# A nanobody interface on an archaeal rRNA methyltransferase H

The nanobody covered a patch of helices and loops on a putative archaeal ribosomal RNA large subunit methyltransferase H. One target loop presented methionine, leucine and threonine side chains along with accessible backbone groups. Beside it lay a helical surface of hydrophobic and basic residues, and a further loop carried an arginine. All structures and binding outcomes described here were computed, and none was measured.

Target sequence: MIKIAALGKIRDPHIKAVFEEYVKRLKTSIARVEIETVKDGKRLLKRLKKEDLVVVLDREGSCLSSVELAGFIREHMLTRDILFIIGGPEGLDEDLLKRADHRLSLSKMTFTSQMTCLILIEQLYRAFTIIKGGSYHR

Starting nanobody sequence: QVQLVETGGGLVQPGGSLKLSCAASGSTFRIGLAGWYRQAPGKQRELVATMFGDGSTYSEDSVKGRFTISRDNAKNTVYLQMNSLKPEDTAVYYCNARLDDPDGRPYWGQGTQVTVSS

Predicted starting complex, target first:
Amino acid sequence: MIKIAALGKIRDPHIKAVFEEYVKRLKTSIARVEIETVKDGKRLLKRLKKEDLVVVLDREGSCLSSVELAGFIREHMLTRDILFIIGGPEGLDEDLLKRADHRLSLSKMTFTSQMTCLILIEQLYRAFTIIKGGSYHR
Amino acid sequence: QVQLVETGGGLVQPGGSLKLSCAASGSTFRIGLAGWYRQAPGKQRELVATMFGDGSTYSEDSVKGRFTISRDNAKNTVYLQMNSLKPEDTAVYYCNARLDDPDGRPYWGQGTQVTVSS
């Protein structure tokens, strides 16, 4: 299972429409995907299961290629729930960072949380097409 | 209680074939995401094949062209067809699966031994 927890809401209707299209592609094709907006990281931290594979999105994290992200998902998707956490304007709670099993960077550049959500969901779709041998990834 | 039961392991000569079965019991939900893993003596457990909920499949490079994962929804069973077996395929083979239930938690079978020996 793939879970996405965002500490911010997608407000732009165009970003939301494209995001929802990729969510639909994922759910139709491959995997159970759950997405939620959370108010604060402390409440999210209390709900985390010990067996969750927690990945925080952080500019200072490891910058993976699309192929490397696909490999990471293939390795864990059957046996673990992979939870991606996207921080809000104030960043991530220190206790969430300590809980994280991995810190992932989408880029050295800074993106809004809305754009981060969109880029992440597109890269997740791409990762599954790589795993399955589809033509979306070139 | 949900249980995954693997069958079909055994001793086979190099170049031979085996078909493993993984049957889900104790639930009315179908197998969704499923995979076969293997663990050779002294080695880490490794993924060999995956079945996605939409019926698409993936076999890892080490077994591509030789191993094929498939399913029978009526029997709630996932299979691993193993052809052109080599001594290096000797391992305990484990089924892992998530059912299409609300929780979607993964289950492991107990494993079945495959031995390829001349």
């Amino acid at each position: 299972m793939i879970k996405i927890a965002a500490l911010g809401k997608i407000r732009d209707p165009h970003i939301k429409a494209v995001f929802e299209e990729y969510v639909k592609r994922l759910k139709t094709s491959i995997a159970r995907v759950e997405i939620e907006t959370v108010k604060d990281g402390k409440r999210l931290l209390k709900r985390l299961k010990k067996e969750d594979l927690v990945v925080v999105l952080d500019r200072e994290g490891s910058c993976l290629s699309s192929v490397e992200l696909a490999g990471f998902i293939r390795e864990h998707m059957l046996t673990r729930d992979i939870l991606f956490i996207i921080g809000g304007p104030e960043g991530l709670d220190e206790d969430l960072l300590k809980r994280a099993d991995h810190r992932l960077s989408l880029s050295k550049m800074t993106f809004t949380s809305q754009m981060t959500c969109l880029i992440l969901i597109e890269q997740l779709y791409r990762a599954f097409t790589i795993i399955k041998g589809g033509s979306y990834h070139r | 209680q949900v249980q995954l039961v693997e069958t079909g392991g055994g001793l086979v000569q190099p170049g031979g074939s085996l078909k493993l079965s993984c049957a889900a019991s104790g639930s009315t939900f179908r197998i969704g995401l499923a995979g076969w893993y293997r663990q050779a003596p002294g080695k880490q457990r490794e993924l060999v094949a995956t079945m996605f909920g939409d019926g698409s499949t993936y076999s890892e490079d080490s077994v591509k062209g030789r191993f094929t994962i498939s399913r029978d929804n009526a029997k709630n069973t996932v299979y691993l067809q193993m052809n052109s077996l080599k001594p290096e395929d000797t391992a305990v083979y484990y089924c892992n699966a998530r059912l299409d239930d609300p929780d979607g938690r993964p289950y492991w079978g107990q494993g079945t031994q495959v031995t390829v020996s001349s």

Residues are numbered sequentially along each chain, without an antibody numbering scheme. In the starting model, binder Leu33, Tyr37, Leu47 and Thr50 surrounded target Leu78, while binder Tyr37, Pro106 and Trp108 met target Thr79. CDR2 lay against the helical surface, and the CDR3 backbone hydrogen-bonded to target Arg32. Each mutant was built from the best design so far, the incumbent, and compared with it.

## CDR1 and CDR2

The CDR1 mutation G35E ranked far lower than the starting design. Binder Gly35 had made only glancing contact with target Leu78, and with glutamate there the nanobody could not be placed reliably. A long, charged side chain probably fitted poorly so near the leucine, and the mutation was dropped.

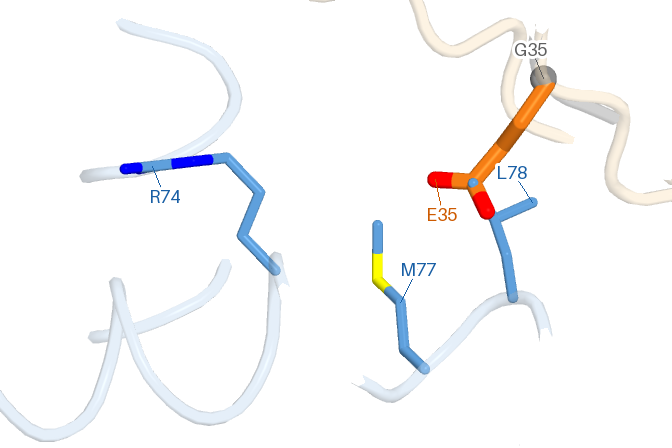
G35E overlaid on the incumbent's pose near target Arg74, Met77 and Leu78, with the old residue in gray, the new side chain in orange and target residues in blue. These views use one predicted model apiece and draw its polar contacts as dashes; some don't hold up in repeat predictions, and the text doesn't count them.

With D54S in CDR2, predicted affinity fell sharply. Binder Asp54 had formed a salt bridge with target Lys132, and the serine mutant yielded no dependable binding geometry. Serine is polar but uncharged, which suggested that the charge pair helped to hold CDR2 against the helix. Asp54 was retained.

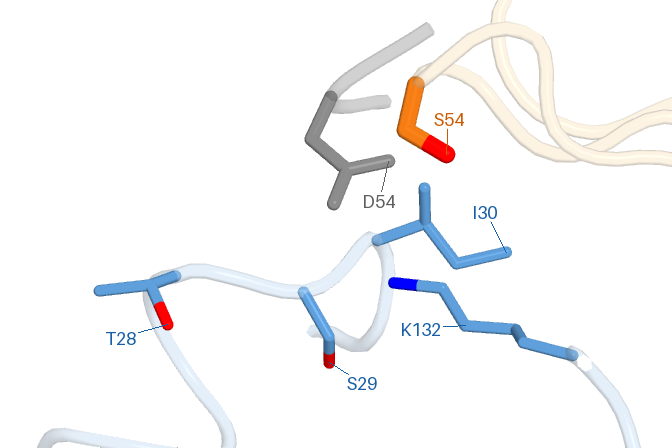
D54S with target Thr28, Ser29, Ile30 and Lys132.

The double mutant G35I and F52R was far inferior by the score and was discarded. Binder Phe52 had rested against target Met77, Phe128, Ile131 and Lys132, whereas the mutant had no trustworthy pose. Arginine would have brought a positive charge to a largely hydrophobic patch beside a lysine, and isoleucine would have added bulk near target Leu78. Either could have caused the loss.

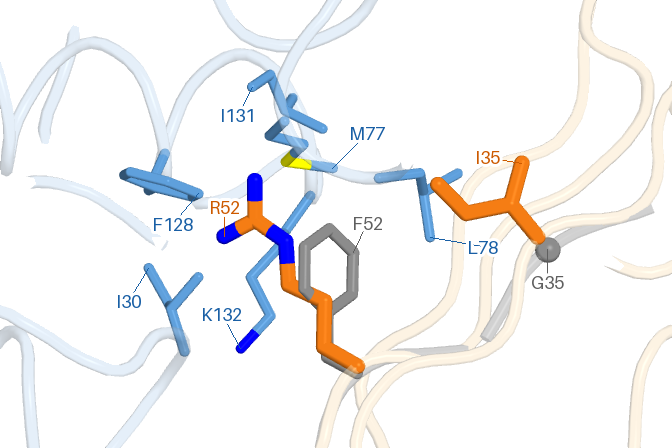
G35I and F52R overlaid on the incumbent's pose, with target Ile30, Met77, Leu78, Phe128, Ile131 and Lys132.

## The target loop from Met77 to Asp81

P106Y in CDR3 was predicted to be neutral. Binder Pro106 had touched target Thr79. Tyrosine spread across target Leu78, Thr79 and Arg80, and hydrogen-bonded to the backbone of Met1, Arg80 and Asp81 and to the Asp81 side chain.

Other contacts shifted as well. Binder Tyr37 left target Thr79, while binder Arg98 lost its bond to the target Met77 backbone and came close to the like charge of target Arg32. These costs may have offset the gains, and the incumbent stayed unchanged.

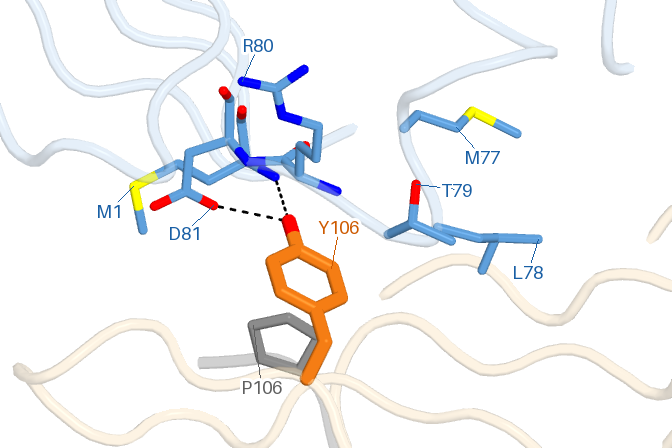
P106Y with target Met1 and the loop from Met77 to Asp81.

Predicted affinity fell steeply with R98Y, also in CDR3. Binder Arg98 had hydrogen-bonded to the backbone of target Met77, Leu78 and Arg80 and formed a salt bridge with Asp81. No reliable complex emerged for the mutant. Arginine can donate hydrogen bonds in several directions while pairing with an acid, and tyrosine probably could not replace that combination. Arg98 was kept.

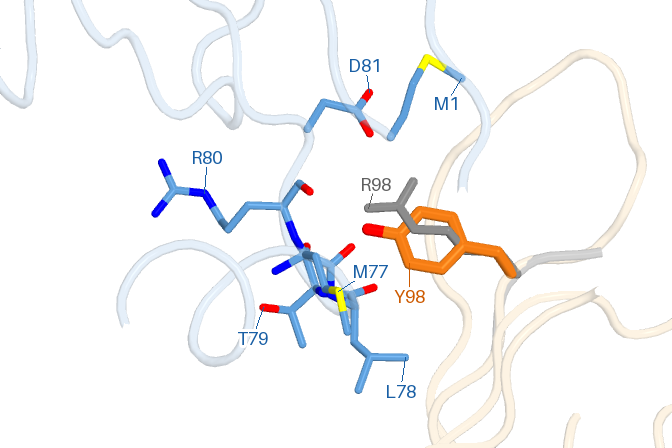
R98Y overlaid on the incumbent's pose, with target Met1 and Met77 through Asp81.

G35N was predicted to be strongly deleterious and was set aside. The light contact between binder Gly35 and target Leu78 gave way to a model too uncertain to interpret. Because asparagine is neutral, charge alone could not explain the results at this position. Lack of room fitted all the substitutions tried, although isoleucine had been tested only alongside another mutation.

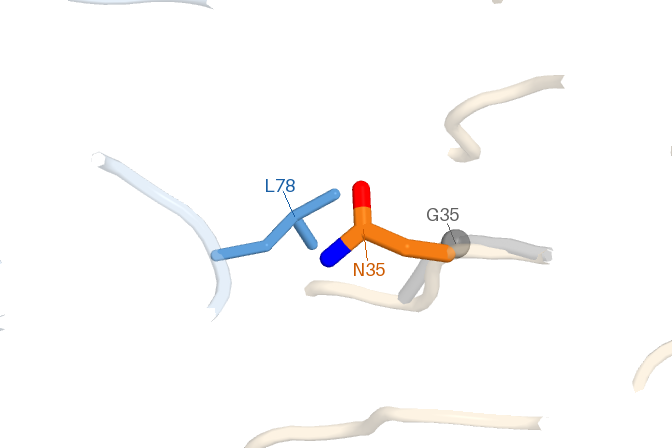
G35N overlaid on the incumbent's pose beside target Leu78.

The CDR2 mutation T50V ranked higher and became the incumbent. Binder Thr50 had contacted target Leu78, and valine reached both Met77 and Leu78. Exchanging a hydroxyl for a methyl group preserved the branched shape and probably suited these nonpolar neighbors better. Nearby, binder Leu47 switched from target Leu78 to Arg74, and binder Tyr58 gained a hydrogen bond to that arginine, which may also have contributed.

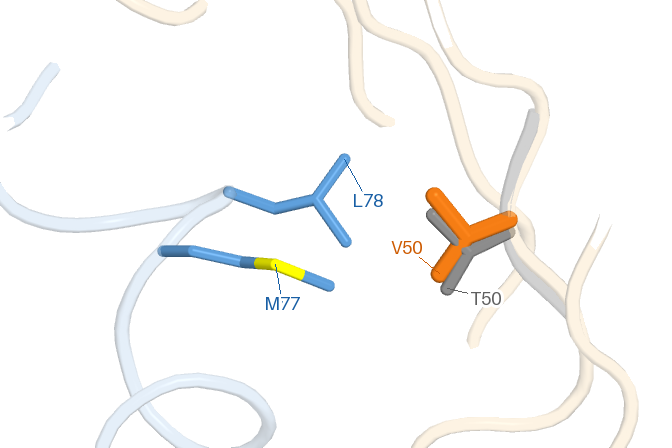
T50V with target Met77 and Leu78.

Together, L33Y in CDR1 and T57W in CDR2 ranked far below the T50V incumbent. Binder Tyr33 kept the leucine's contact with target Leu78 and added target Ala31. Binder Thr57 had grazed target Lys132, but tryptophan found no consistent partner.

Although binder Arg98 gained contact with target Met1, it lost its bond to the Met77 backbone. Binder Leu47 and Pro106 also parted from target Arg74 and Thr79, respectively. The larger rings may have disturbed the overall fit, but their effects were not separated, and neither was kept.

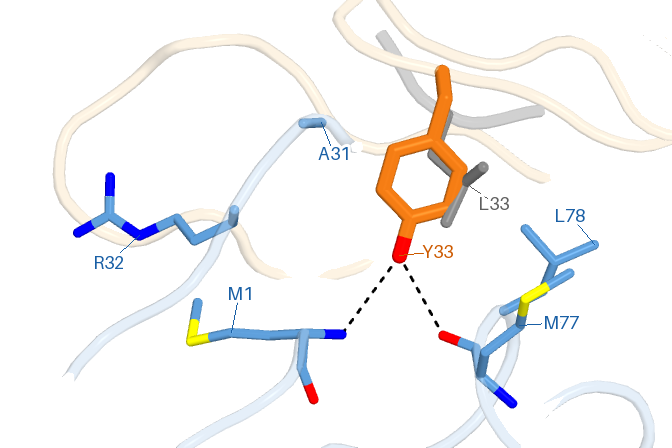
L33Y with target Met1, Ala31, Arg32, Met77 and Leu78.

## Target Arg32 and the helical surface

Predicted affinity rose with G104N in CDR3. Binder Gly104 had scarcely reached target Arg32, whereas asparagine lay against both Met1 and Arg32. No new hydrogen bond appeared, so the benefit plausibly came from a modest polar side chain filling unused space. The design carrying T50V and G104N became the incumbent.

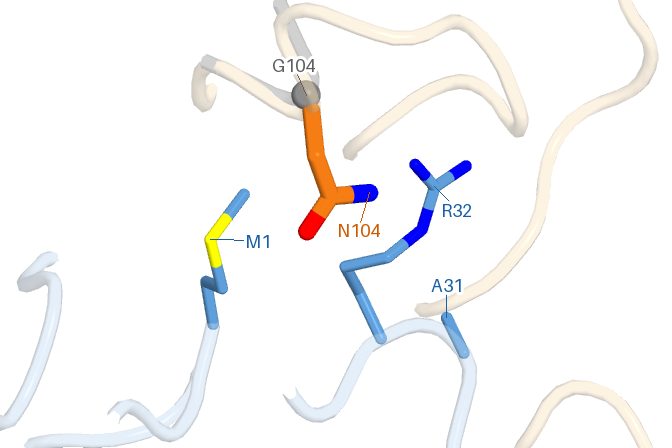
G104N with target Met1, Ala31 and Arg32.

The mutant combining Y58F in CDR2 with N96R in CDR3 was inferior by the score and was not adopted. Binder Phe58 still lay against target Arg74 and Ile131 but, lacking the hydroxyl, lost the hydrogen bond to Arg74. Binder Asn96 had only skimmed target Leu78 and Thr79. Arginine pressed against both and bonded to their backbone, while binder Arg98 lost its own bond to Leu78. The missing hydroxyl or competition between the two binder arginines could each have explained the decline.

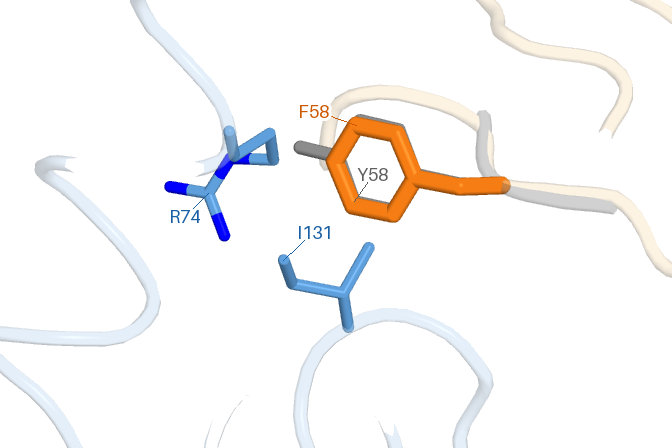
Y58F with target Arg74 and Ile131.

F52Y in CDR2, paired with D100N in CDR3, was predicted to be deleterious. Binder Tyr52 retained contact with target Met77 and Ile131 and added Ile30, but gave up Phe128 and Lys132. Binder residue 100 stayed peripheral, brushing target Ala31 and Arg32 before and only Arg32 afterward.

Binder Gly53 gained a backbone hydrogen bond with target Ile30. However, binder Val50 left target Met77, binder Tyr58 left target Ile131, and binder Glu60 lost its salt bridge to target Arg74. The added hydroxyl may have shifted CDR2 on its hydrophobic patch, though removing the charge at position 100 could also have mattered. Both mutations were dropped.

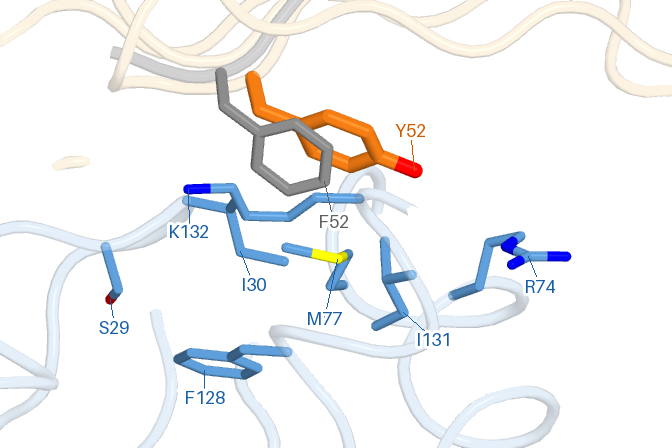
F52Y with target Ser29, Ile30, Arg74, Met77, Phe128, Ile131 and Lys132.

P102R in CDR3 left predicted affinity about the same. Binder Pro102 had made marginal contact with target Met1 and Arg32, and arginine merely brushed Arg32. Binder Asn96 gained contact with target Leu78, but the new side chain itself appeared to add little. The incumbent stood.

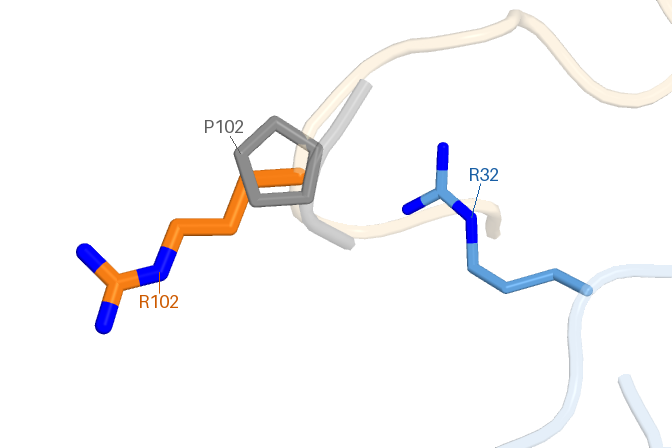
P102R beside target Arg32.

## Binder position 50 and CDR3

The combination of V50I and P106I was superior by the score and became the incumbent. Binder Ile50 touched target Met77 and Leu78, as valine had, while binder Ile106 extended the proline's contact with target Thr79 to Leu78 and Arg80. The hydrogen bond to the target Leu78 backbone passed from binder Arg98 to Asn96. Fuller nonpolar packing around the loop was a reasonable explanation, but neither mutation could be credited alone.

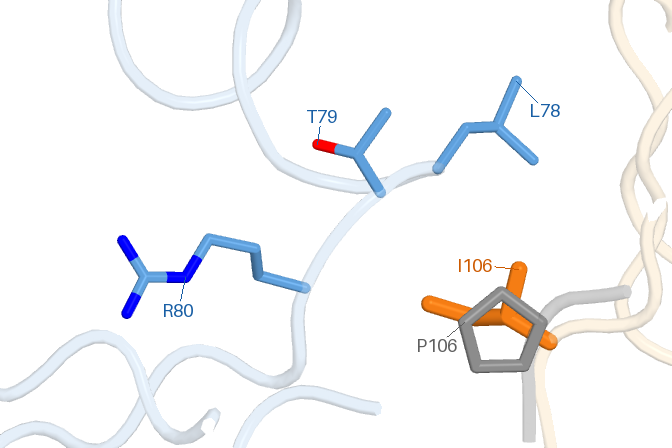
P106I with target Leu78, Thr79 and Arg80.

P102R, made on this new background, ranked about level with the incumbent and was not retained. Proline and arginine each hydrogen-bonded to target Arg32 through the binder backbone. Such a contact need not depend on the side chain, which was consistent with the neutral result.

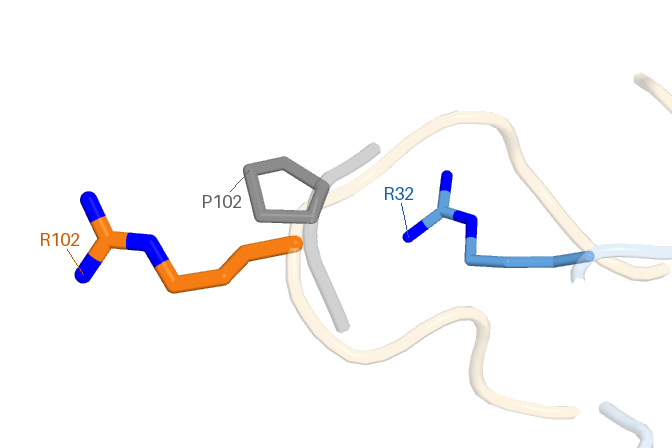
P102R with target Arg32.

With I50T, predicted affinity fell, so isoleucine stayed. Binder Ile50 had sat against target Met77 and Leu78, but threonine hardly reached either. Binder Ser56 and Tyr58 also lost contact with target Lys132 and Ile131, respectively. This return to the starting residue supported a preference for a nonpolar side chain at position 50, without showing whether isoleucine was better than valine.

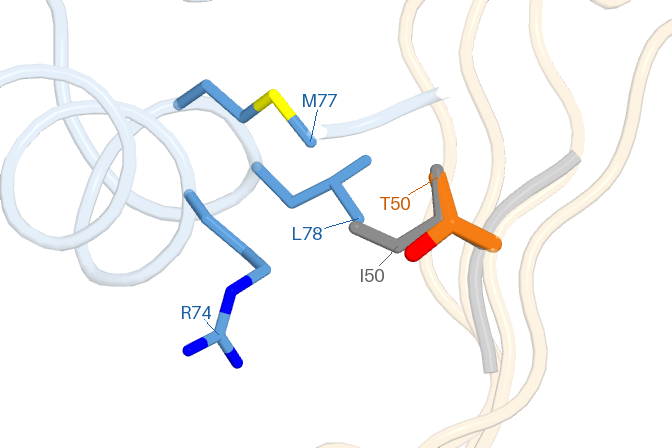
I50T with target Arg74, Met77 and Leu78.

## The interface as a whole

The best design carried T50I, G104N and P106I relative to the start. It ranked far higher than the starting nanobody, and its interface was predicted with moderate confidence.

Final nanobody sequence: QVQLVETGGGLVQPGGSLKLSCAASGSTFRIGLAGWYRQAPGKQRELVAIMFGDGSTYSEDSVKGRFTISRDNAKNTVYLQMNSLKPEDTAVYYCNARLDDPDNRIYWGQGTQVTVSS

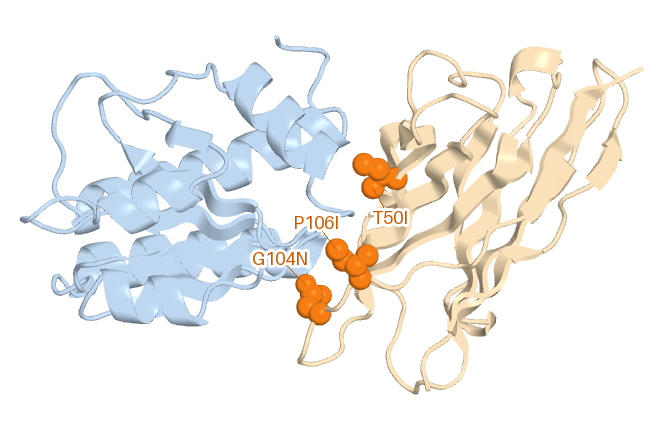
The final complex, with the target in pale blue, the binder in pale orange and the side chains changed by T50I, G104N and P106I as orange spheres.

The predictions favored a binder that enclosed target Met77, Leu78 and Thr79 with hydrophobic side chains while hydrogen-bonding to the loop's backbone. A branched, nonpolar residue at binder position 50 served alongside Leu33, Tyr37, Ile106 and Trp108, and binder Arg98 supplied backbone hydrogen bonds and the salt bridge to target Asp81. On the helical surface, the models favored binder Asp54 opposite target Lys132. They also supported keeping binder Phe52 and Tyr58, though that evidence came from double mutants. Near target Met1 and Arg32, asparagine was preferred to glycine at binder position 104, while position 102 accepted proline or arginine.

The predictions argued against enlarging binder Gly35, removing the charge of Asp54 or Arg98, returning position 50 to threonine, or placing large aromatics at positions 33 and 57 together. Additional contacts did not by themselves raise predicted affinity, so each was best weighed against the contacts it displaced.